# Fitting a minibinder to a siderophore-interacting protein

A surface that mixes aromatic rings, aliphatic side chains and charges poses a chemical problem: a binder must cover nonpolar groups without stripping water from polar ones that it cannot partner. Our site of this kind lies on a siderophore-interacting protein from Hyphomicrobiales. All structures and effects on binding here come from computation, not experiment.

Target: MGDRLGLTNPEGRFQLPENTEWIFLFADFTGLPAVGRILEELPTGYRVTAHVEVPHCSDRQVLHSAAELDLNWHESYGHGDRPTRLLDIARAVTLPDGPGYIWIAGEVTAASEARKHFRDDLGFDKERLTSVGYWIEGQARG

Starting binder, 88 residues: REVVLKVDEDMKSSRGLPLVARAFGRLVEYALGRNYEPRLDDLALVARAPDATLSHRVEIDGRRYRFTVSSFERDGQPYLEIRLREVR

Computed backbone of the complex, before any changes:
């Protein structure tokens, strides 16, 4: 273990499966630019719920989409022993019925744990579930 | 002693780079307790160039750091890697 964070490359592109009726986006602040682009590129006809964590309320952005957007802001970095609340946010949602797509972006461990929650705890289809890590908190695990 | 942020092509646009710079600054504040935000011009310069690196020293509150931003392509995917590392 060195004095540096471990590195991972983003591999999780946003790619909608066929027959997708709803979309959930989860991101910490490092994922907000990608969420913004995804929302701008979506056509009409989709229902999108976005959960975006920012360090301060002043970091919120105006986001635009042709899709039906339910945008939820969360604040973090205030307290605790975690760099992000992505996992807690993911665990708090109720998924809609029907075929959906879930995309998760942020700190690599939090994003991976949120993906495991949807897959393992909720039984969500892994082919409709994408996560990507943009940064790694603290210490490498050996 | 270091902060690293990787961004993909979606974040290299002129709309995304200011948000990337601020996100990195928030990570530095969280991880190092320092107030530092990369210059937008440095990010933009590297983002426009394939396989490029910009690096320079930064002193923050009496501690010395090396700031590095690099552009890469891997498996056909472009990305930008931004790093602040404490040096001696």
């Amino acid at each position: 273990m060195g004095d540096r964070l471990g590195l991972t490359n983003p591999e999780g592109r946003f790619q909608l499966p066929e027959n997708t009726e709803w979309i959930f986006l989860f991101a910490d602040f490092t994922g907000l630019p990608a969420v913004g682009r995804i929302l701008e590129e979506l056509p009409t006809g989709y229902r999108v719920t976005a959960h975006v964590e920012v360090p301060h309320c002043s970091d919120r952005q105006v986001l635009h989409s042709a899709a039906e957007l339910d945008l939820n802001w969360h604040e973090s970095y205030g307290h605790g022993d975690r760099p992000t609340r992505l996992l807690d946010i993911a665990r708090a949602v109720t998924l809609p019925d029907g075929p959906g797509y879930i995309w998760i972006a942020g700190e690599v461990t939090a994003a991976s744990e949120a993906r495991k929650h949807f897959r393992d705890d909720l039984g969500f289809d892994k082919e409709r579930l994408t996560s990507v890590g943009y940064w790694i908190e603290g210490q490498a695990r050996g | 002693r270091e902060v690293v942020l990787k961004v993909d092509e979606d974040m290299k646009s002129s709309r995304g780079l200011p948000l990337v710079a601020r996100a990195f600054g928030r990570l530095v504040e969280y991880a190092l307790g320092r107030n530092y935000e990369p210059r937008l011009d440095d990010l933009a310069l590297v983002a426009r160039a394939p396989d490029a690196t910009l690096s320079h020293r930064v002193e923050i509150d009496g501690r010395r750091y090396r700031f590095t931003v690099s552009s890469f392509e891997r498996d056909g995917q472009p990305y930008l890697e931004i790093r602040l590392r404490e040096v001696r």

Each variant is compared with its parent, the best design so far. Replaced residues belong to the binder, and the partners they contact belong to the target.

## Strand 1 and the face of helix 1

We begin with K6→F + Q77→R. K6, in strand 1, hydrogen-bonds to the backbones of T8 and Y134, while Q77, in strand 4, grazes R13. The variant behaves as an improved binder in the prediction and becomes the parent. F6 keeps the Y134 backbone bond and lies against R4, L7, T8 and Y134. Since R77 brings like charges together at R13, the ring is the likelier benefit, though neither replacement is isolated.

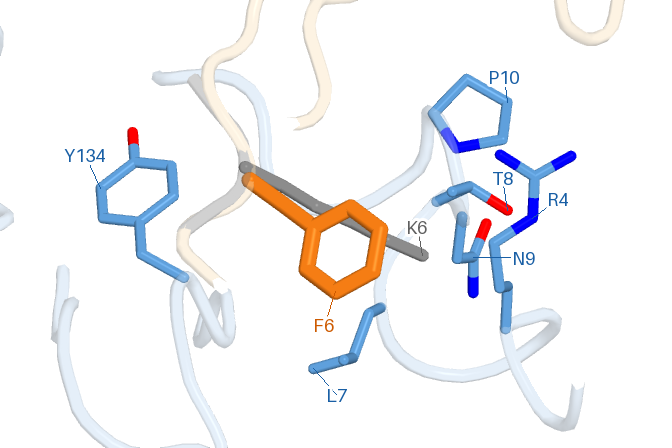
K6→F near target R4, L7, T8 and Y134, with the old side chain gray, the new one orange and target residues blue. In every panel, a dashed line is a polar contact in that particular model; the text counts only contacts that most of the models share.

Next, F6→Y + L19→I alters that ring and a helix 1 leucine touching P33 and Q61. The predicted outcome for target engagement is a loss. I19 adds L32 to its contacts, but Y6 retains only Y134, and binder R22 loses a salt bridge to D59. The hydroxyl may suit this spot poorly.

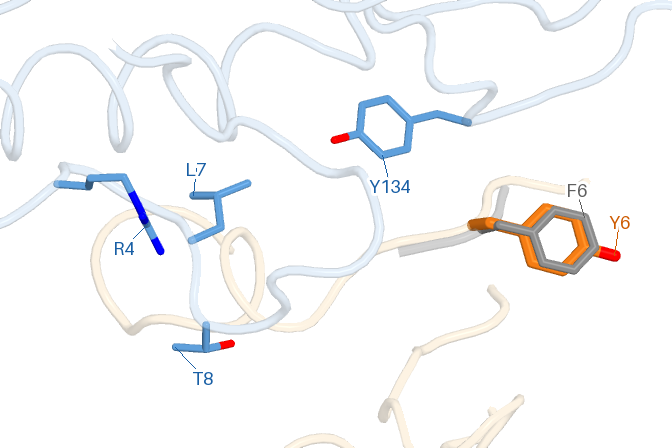
F6→Y beside target L7, T8 and Y134.

M11→E + A23→K + L27→F replaces a loop methionine covering P33, A34 and Y134, and helix 1 residues touching F29 (A23) and T30 and W135 (L27). Modelled association is disfavored relative to the parent. F27 reaches F29, T30 and P33, but E11 and K23 scarcely meet the target, and the binder shifts. Charges probably fit badly on this largely nonpolar patch.

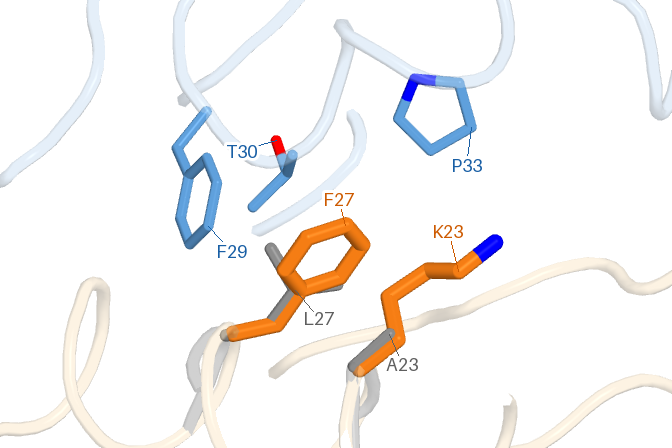
L27→F and A23→K near target F29, T30 and P33, with the old binder overlaid on the new pose.

In L5→R + R74→Q, the strand 1 leucine rests on T30 and Y134, while R74, in strand 3, skims R4, T8 and P10. This variant should, by computation, bind less tightly than the parent. The binder moves, R5 meets L7 instead, Q74 stays marginal, and binder F6 loses its Y134 backbone bond. The leucine may help hold the strand in register.

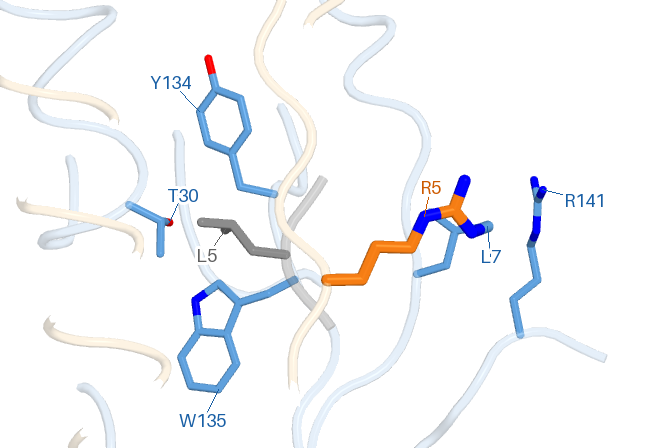
L5→R among target L7, T30 and Y134.

## Helix 1 and the flanking segments

A23→S + Y30→F changes the alanine against F29 and a helix 1 tyrosine that touches P83 and hydrogen-bonds to E137. The pair is predicted to hinder binding severely. S23 gains a hydrogen bond to the F29 backbone, while F30 contacts P83 and W135 but cannot bond to E137. The missing hydroxyl is a plausible cause, although the serine may contribute.

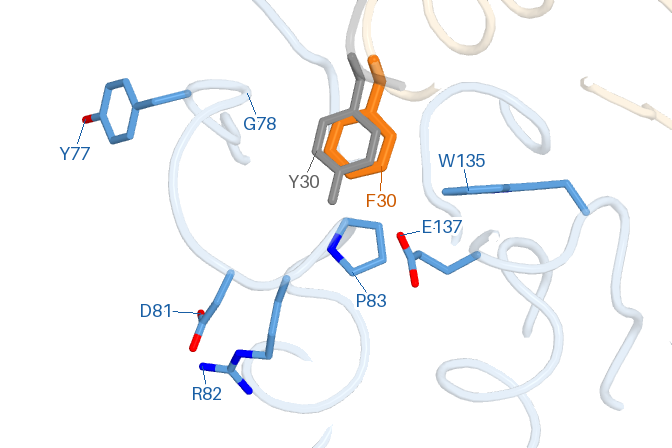
Y30→F near target P83, W135 and E137.

Consider E2→S + L27→P + R77→E. E2, in strand 1, brushes Q139, A140 and R141; L27 covers T30 and W135; R77 adjoins R13. The computed bond with the target is weaker than the parent's. In a shifted pose, S2 hydrogen-bonds to G138, E77 touches T8, and P27 has no steady partner. Proline lacks an amide hydrogen and may distort the helix.

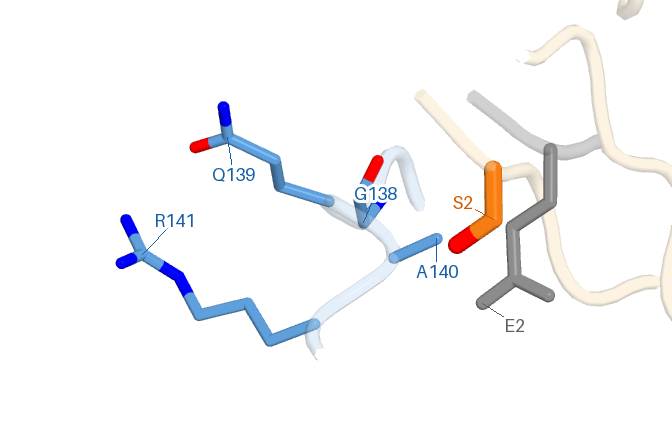
E2→S beside target G138, Q139, A140 and R141.

R26→F + E29→R + R77→K involves two helix 1 positions and the arginine near R13. R26 touches F29, P55 and H56 and forms a salt bridge with D59; binder E29 has no steady contact. The variant is modelled as a compromised binder. The pose changes, R29 remains free, and K77 only grazes P10. F26 keeps F29 and P55 but gives up H56 and D59, which may explain the loss.

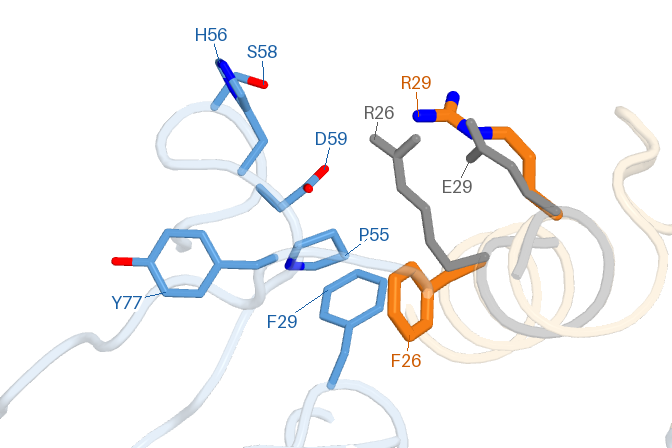
R26→F and E29→R, with target F29, P55, H56 and D59.

E9→P changes a loop residue without a steady partner. The computed result is a loss of engagement. P9 makes no lasting contact either, but binder D8 loses its hydrogen bond to Y134 and binder E81 its salt bridge to R4. Proline's restricted backbone may reshape the loop.

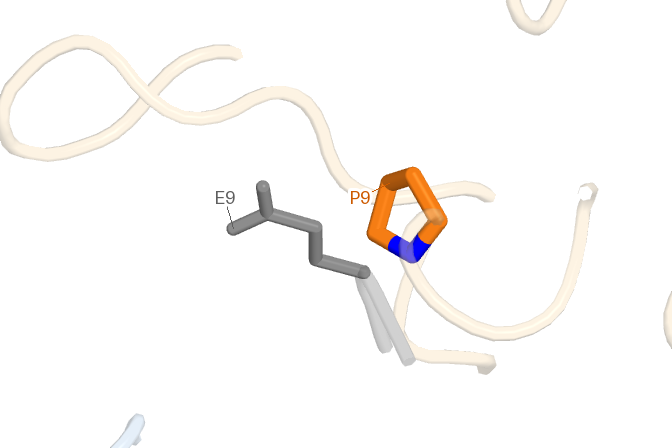
E9→P, with no target residue near enough to draw.

## Strand 4 and the target's arginines

Now R77→E appears alone, replacing the positive charge beside R13. Predicted association is favored over the parent's, and this variant is carried forward. E77 forms a salt bridge with R13, apparently turning repulsion into attraction. The earlier variant containing this replacement also had S2, P27 and a different pose, so a combination can conceal a useful change.

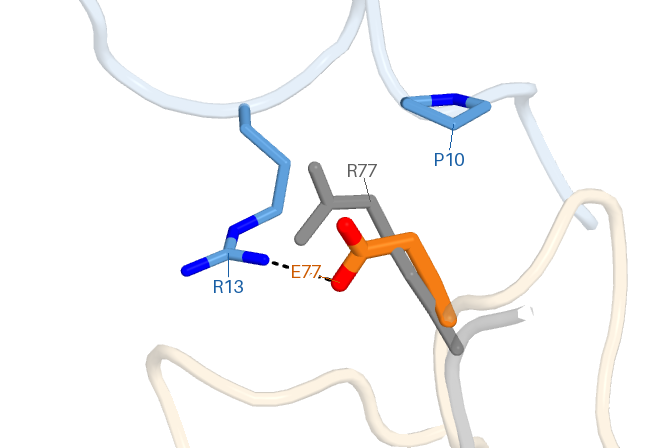
R77→E beside target P10 and R13.

R74→M + E77→D + E81→M alters an arginine skimming R4 and L7 and the strand 4 glutamates paired with R13 (E77) and R4 (E81). We expect looser binding than the parent's from the model. M74 makes only glancing contacts, and both salt bridges disappear. Methionine has no charge, and aspartate may be too short.

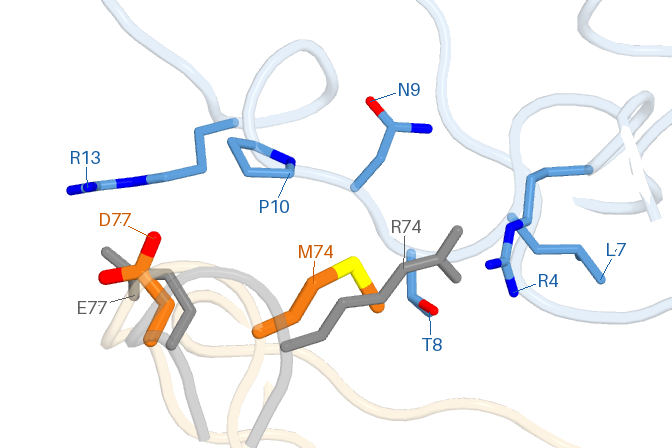
R74→M and E77→D near target R4, T8, P10 and R13.

In R1→H + S13→L + E77→Q, two loop residues lightly touch G142 (R1) and R37 (S13), while E77 pairs with R13. Together the replacements hinder predicted binding. H1 brushes Q139 and L13 settles against R37, but neutral Q77 scarcely reaches target R13. Losing that ion pair probably outweighs the added packing.

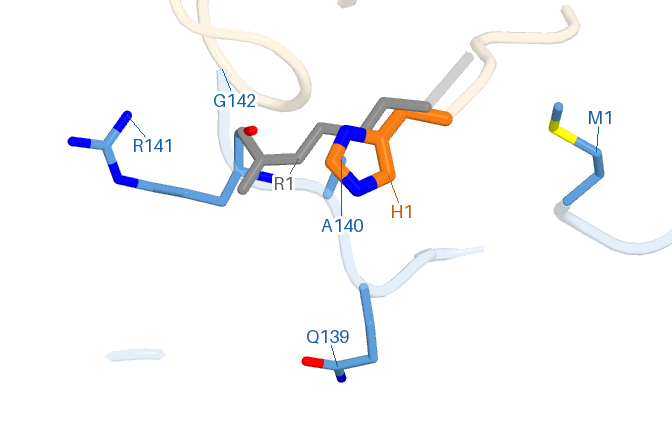
R1→H near target Q139, A140 and G142.

## The surface around target F29, T30 and Y134

L5→F + L19→F + R26→M enlarges the leucines on T30 and Y134 (L5) and on P33 and Q61 (L19), and removes the arginine paired with D59. The modelled bond is far weaker than the parent's. F5 keeps its partners, F19 trades Q61 for F29, and M26 retains only P55 as the binder shifts. Extra bulk and the lost salt bridge could both contribute.

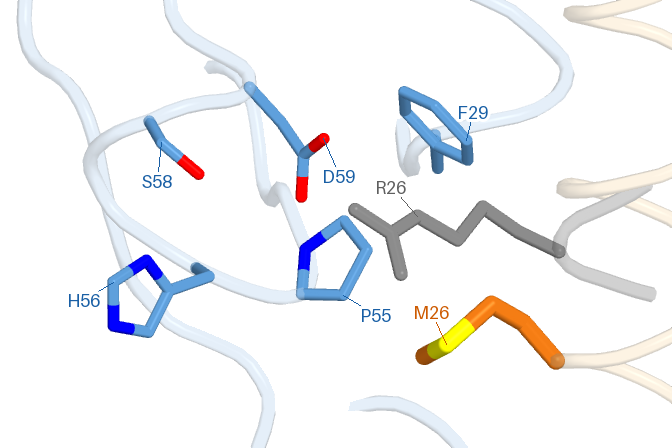
R26→M near target F29, P55 and D59.

F6→Y + D8→Q + L27→M changes the ring against L7 and Y134, the loop aspartate that touches R13 and hydrogen-bonds to Y134, and the leucine on T30 and W135. The variant behaves as a badly compromised binder in the calculation. No reliable placement emerges, so contacts cannot tell us why.

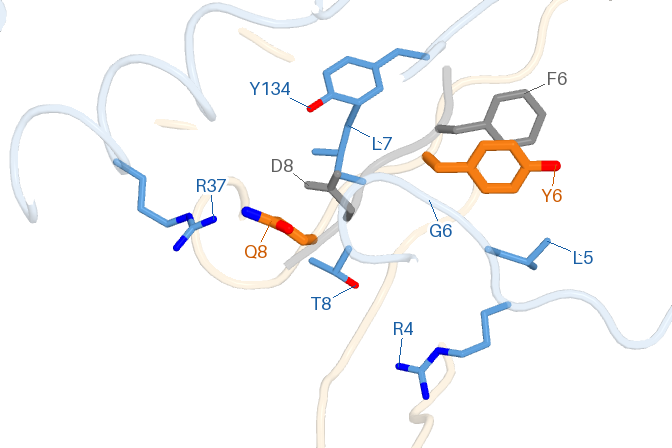
F6→Y and D8→Q, with target L7, T8 and Y134.

R22→W replaces a helix 1 arginine lying against F29. The predicted effect on engagement is a loss. W22 touches both F29 and P55, but the binder moves and its L27 leaves T30. The bulky ring seems to gain local contact at the expense of the wider fit.

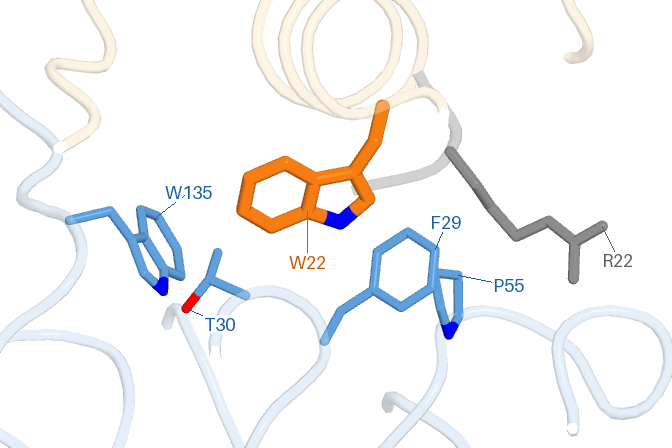
R22→W near target F29, T30 and P55, with the old binder overlaid on the new pose.

## The loop after strand 1 and the surrounding contacts

D10→E + L27→V lengthens a loop aspartate that touches A34 and pairs with R13, and shortens the leucine on T30 and W135. Computed association is strongly disfavored relative to the parent. In an altered pose, E10 bonds to the F14 backbone and V27 holds only W135. Valine's shorter reach and poorer helix propensity may matter, but the two effects cannot be separated.

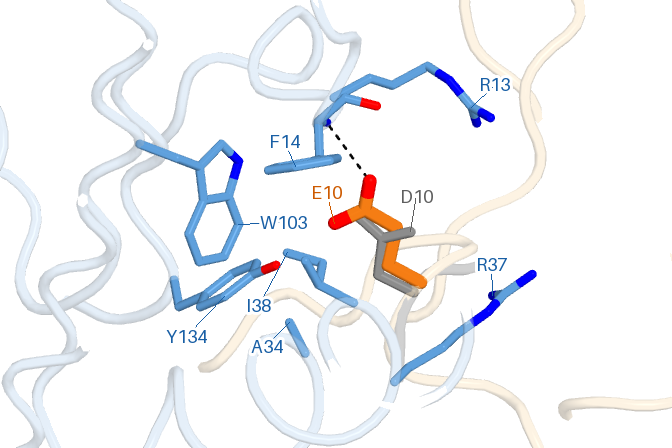
D10→E near target R13, F14 and A34.

R26→Y replaces only the arginine that touches F29 and P55 and pairs with D59. This variant is predicted to bind far less tightly than the parent. Y26 keeps both nonpolar contacts but loses the salt bridge, suggesting that packing alone is insufficient here.

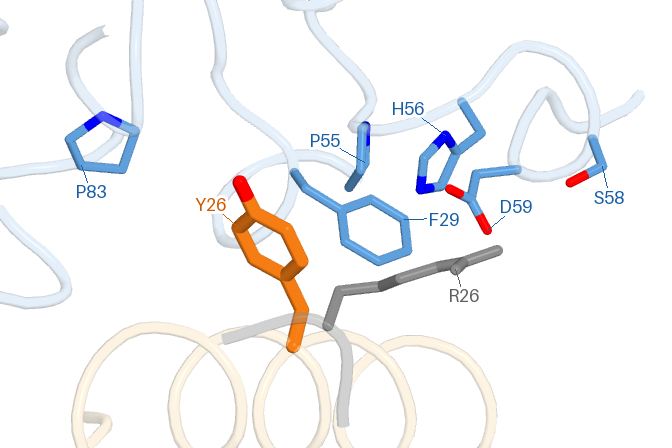
R26→Y beside target F29, P55 and D59.

F6→A + R74→I removes the ring against L7 and Y134 and the arginine at the fringe of R4 and L7. The pair greatly hinders modelled binding. A6 preserves the Y134 backbone bond but none of the packing, and I74 gains T8 and P10. The ring probably supplies something that backbone pairing cannot.

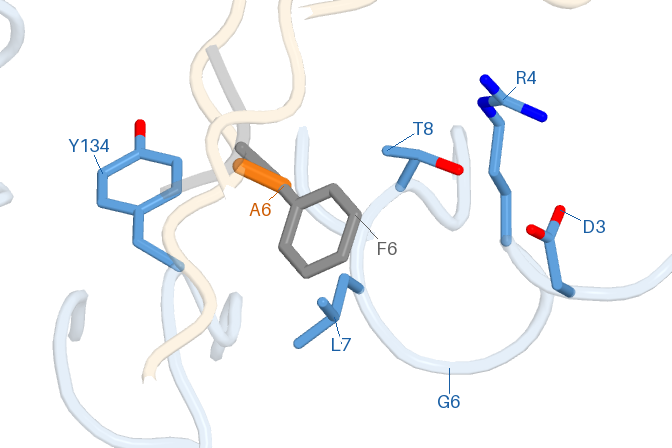
F6→A near target L7 and Y134.

R26→K + D75→F exchanges the partner of D59 for another cation and replaces a loop aspartate touching P10. The predicted bond is much weaker than the parent's. K26 still meets F29 and P55 but forms no salt bridge, and F75 finds no steady partner. Arginine's reach and broad guanidinium may be needed, although F75 could share responsibility.

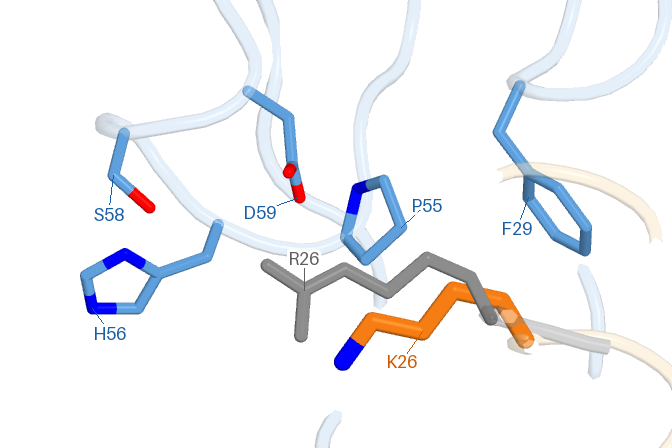
R26→K beside target F29, P55 and D59.

V4→T + D10→L + L45→E changes a strand 1 valine grazing Y134 and W135, the aspartate at R13 and A34, and a helix 2 leucine with no steady contact. The variant is modelled as an improved binder and is kept. T4 and E45 contact the target no more than their predecessors, whereas L10 gives up the salt bridge and nestles against A34 and I38. Nonpolar burial is the likely gain, though no variant isolates it.

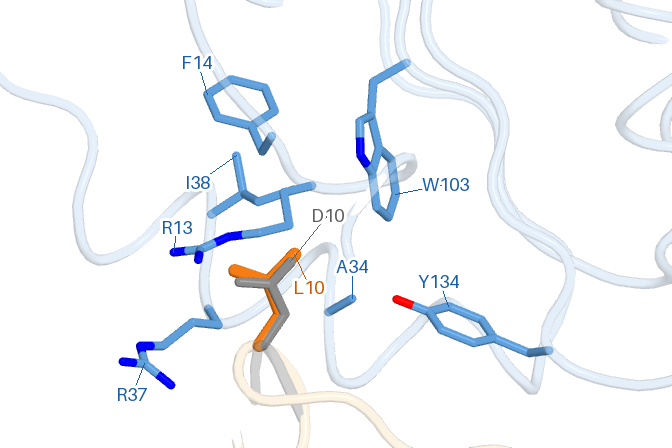
D10→L near target R13, A34 and I38.

## What this target wants

That last variant is the best overall. It carries V4→T + K6→F + D10→L + L45→E + Q77→E relative to the start and is predicted to bind far better, with a confidently modelled interface.

Final binder: REVTLFVDELMKSSRGLPLVARAFGRLVEYALGRNYEPRLDDLAEVARAPDATLSHRVEIDGRRYRFTVSSFERDGEPYLEIRLREVR

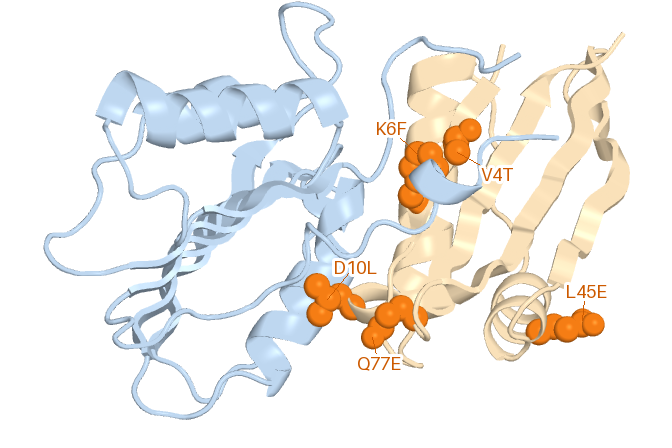
The final complex, with the target pale blue, the binder pale orange and side chains that differ from the start as orange spheres.

The predictions favor a nonpolar centre. Binder L5, F6 and M11 gather around target Y134, which also hydrogen-bonds to the backbone of F6 and to D8. Binder L10 covers target A34 and I38. Along helix 1, L19 and V20 meet target P33, small A23 faces F29, and L27 spans T30 and W135. Many of these preferences rest on combined replacements and remain tentative.

Around that centre, the predictions favor matched polar groups: binder R26 for target D59, E77 for R13, and the Y30 hydroxyl for E137. Binder R15 also pairs with target E40, though it is never varied. Single replacements give the firmest support to R26 and E77.

The models argue against new charges at binder positions 5, 11 and 23, a positive charge at 77, proline at 9 or 27, tryptophan at 22, and tyrosine or alanine in place of F6. Even conservative exchanges at 26 and 77 deserve caution, since lysine and aspartate keep the charge but lose the salt bridge.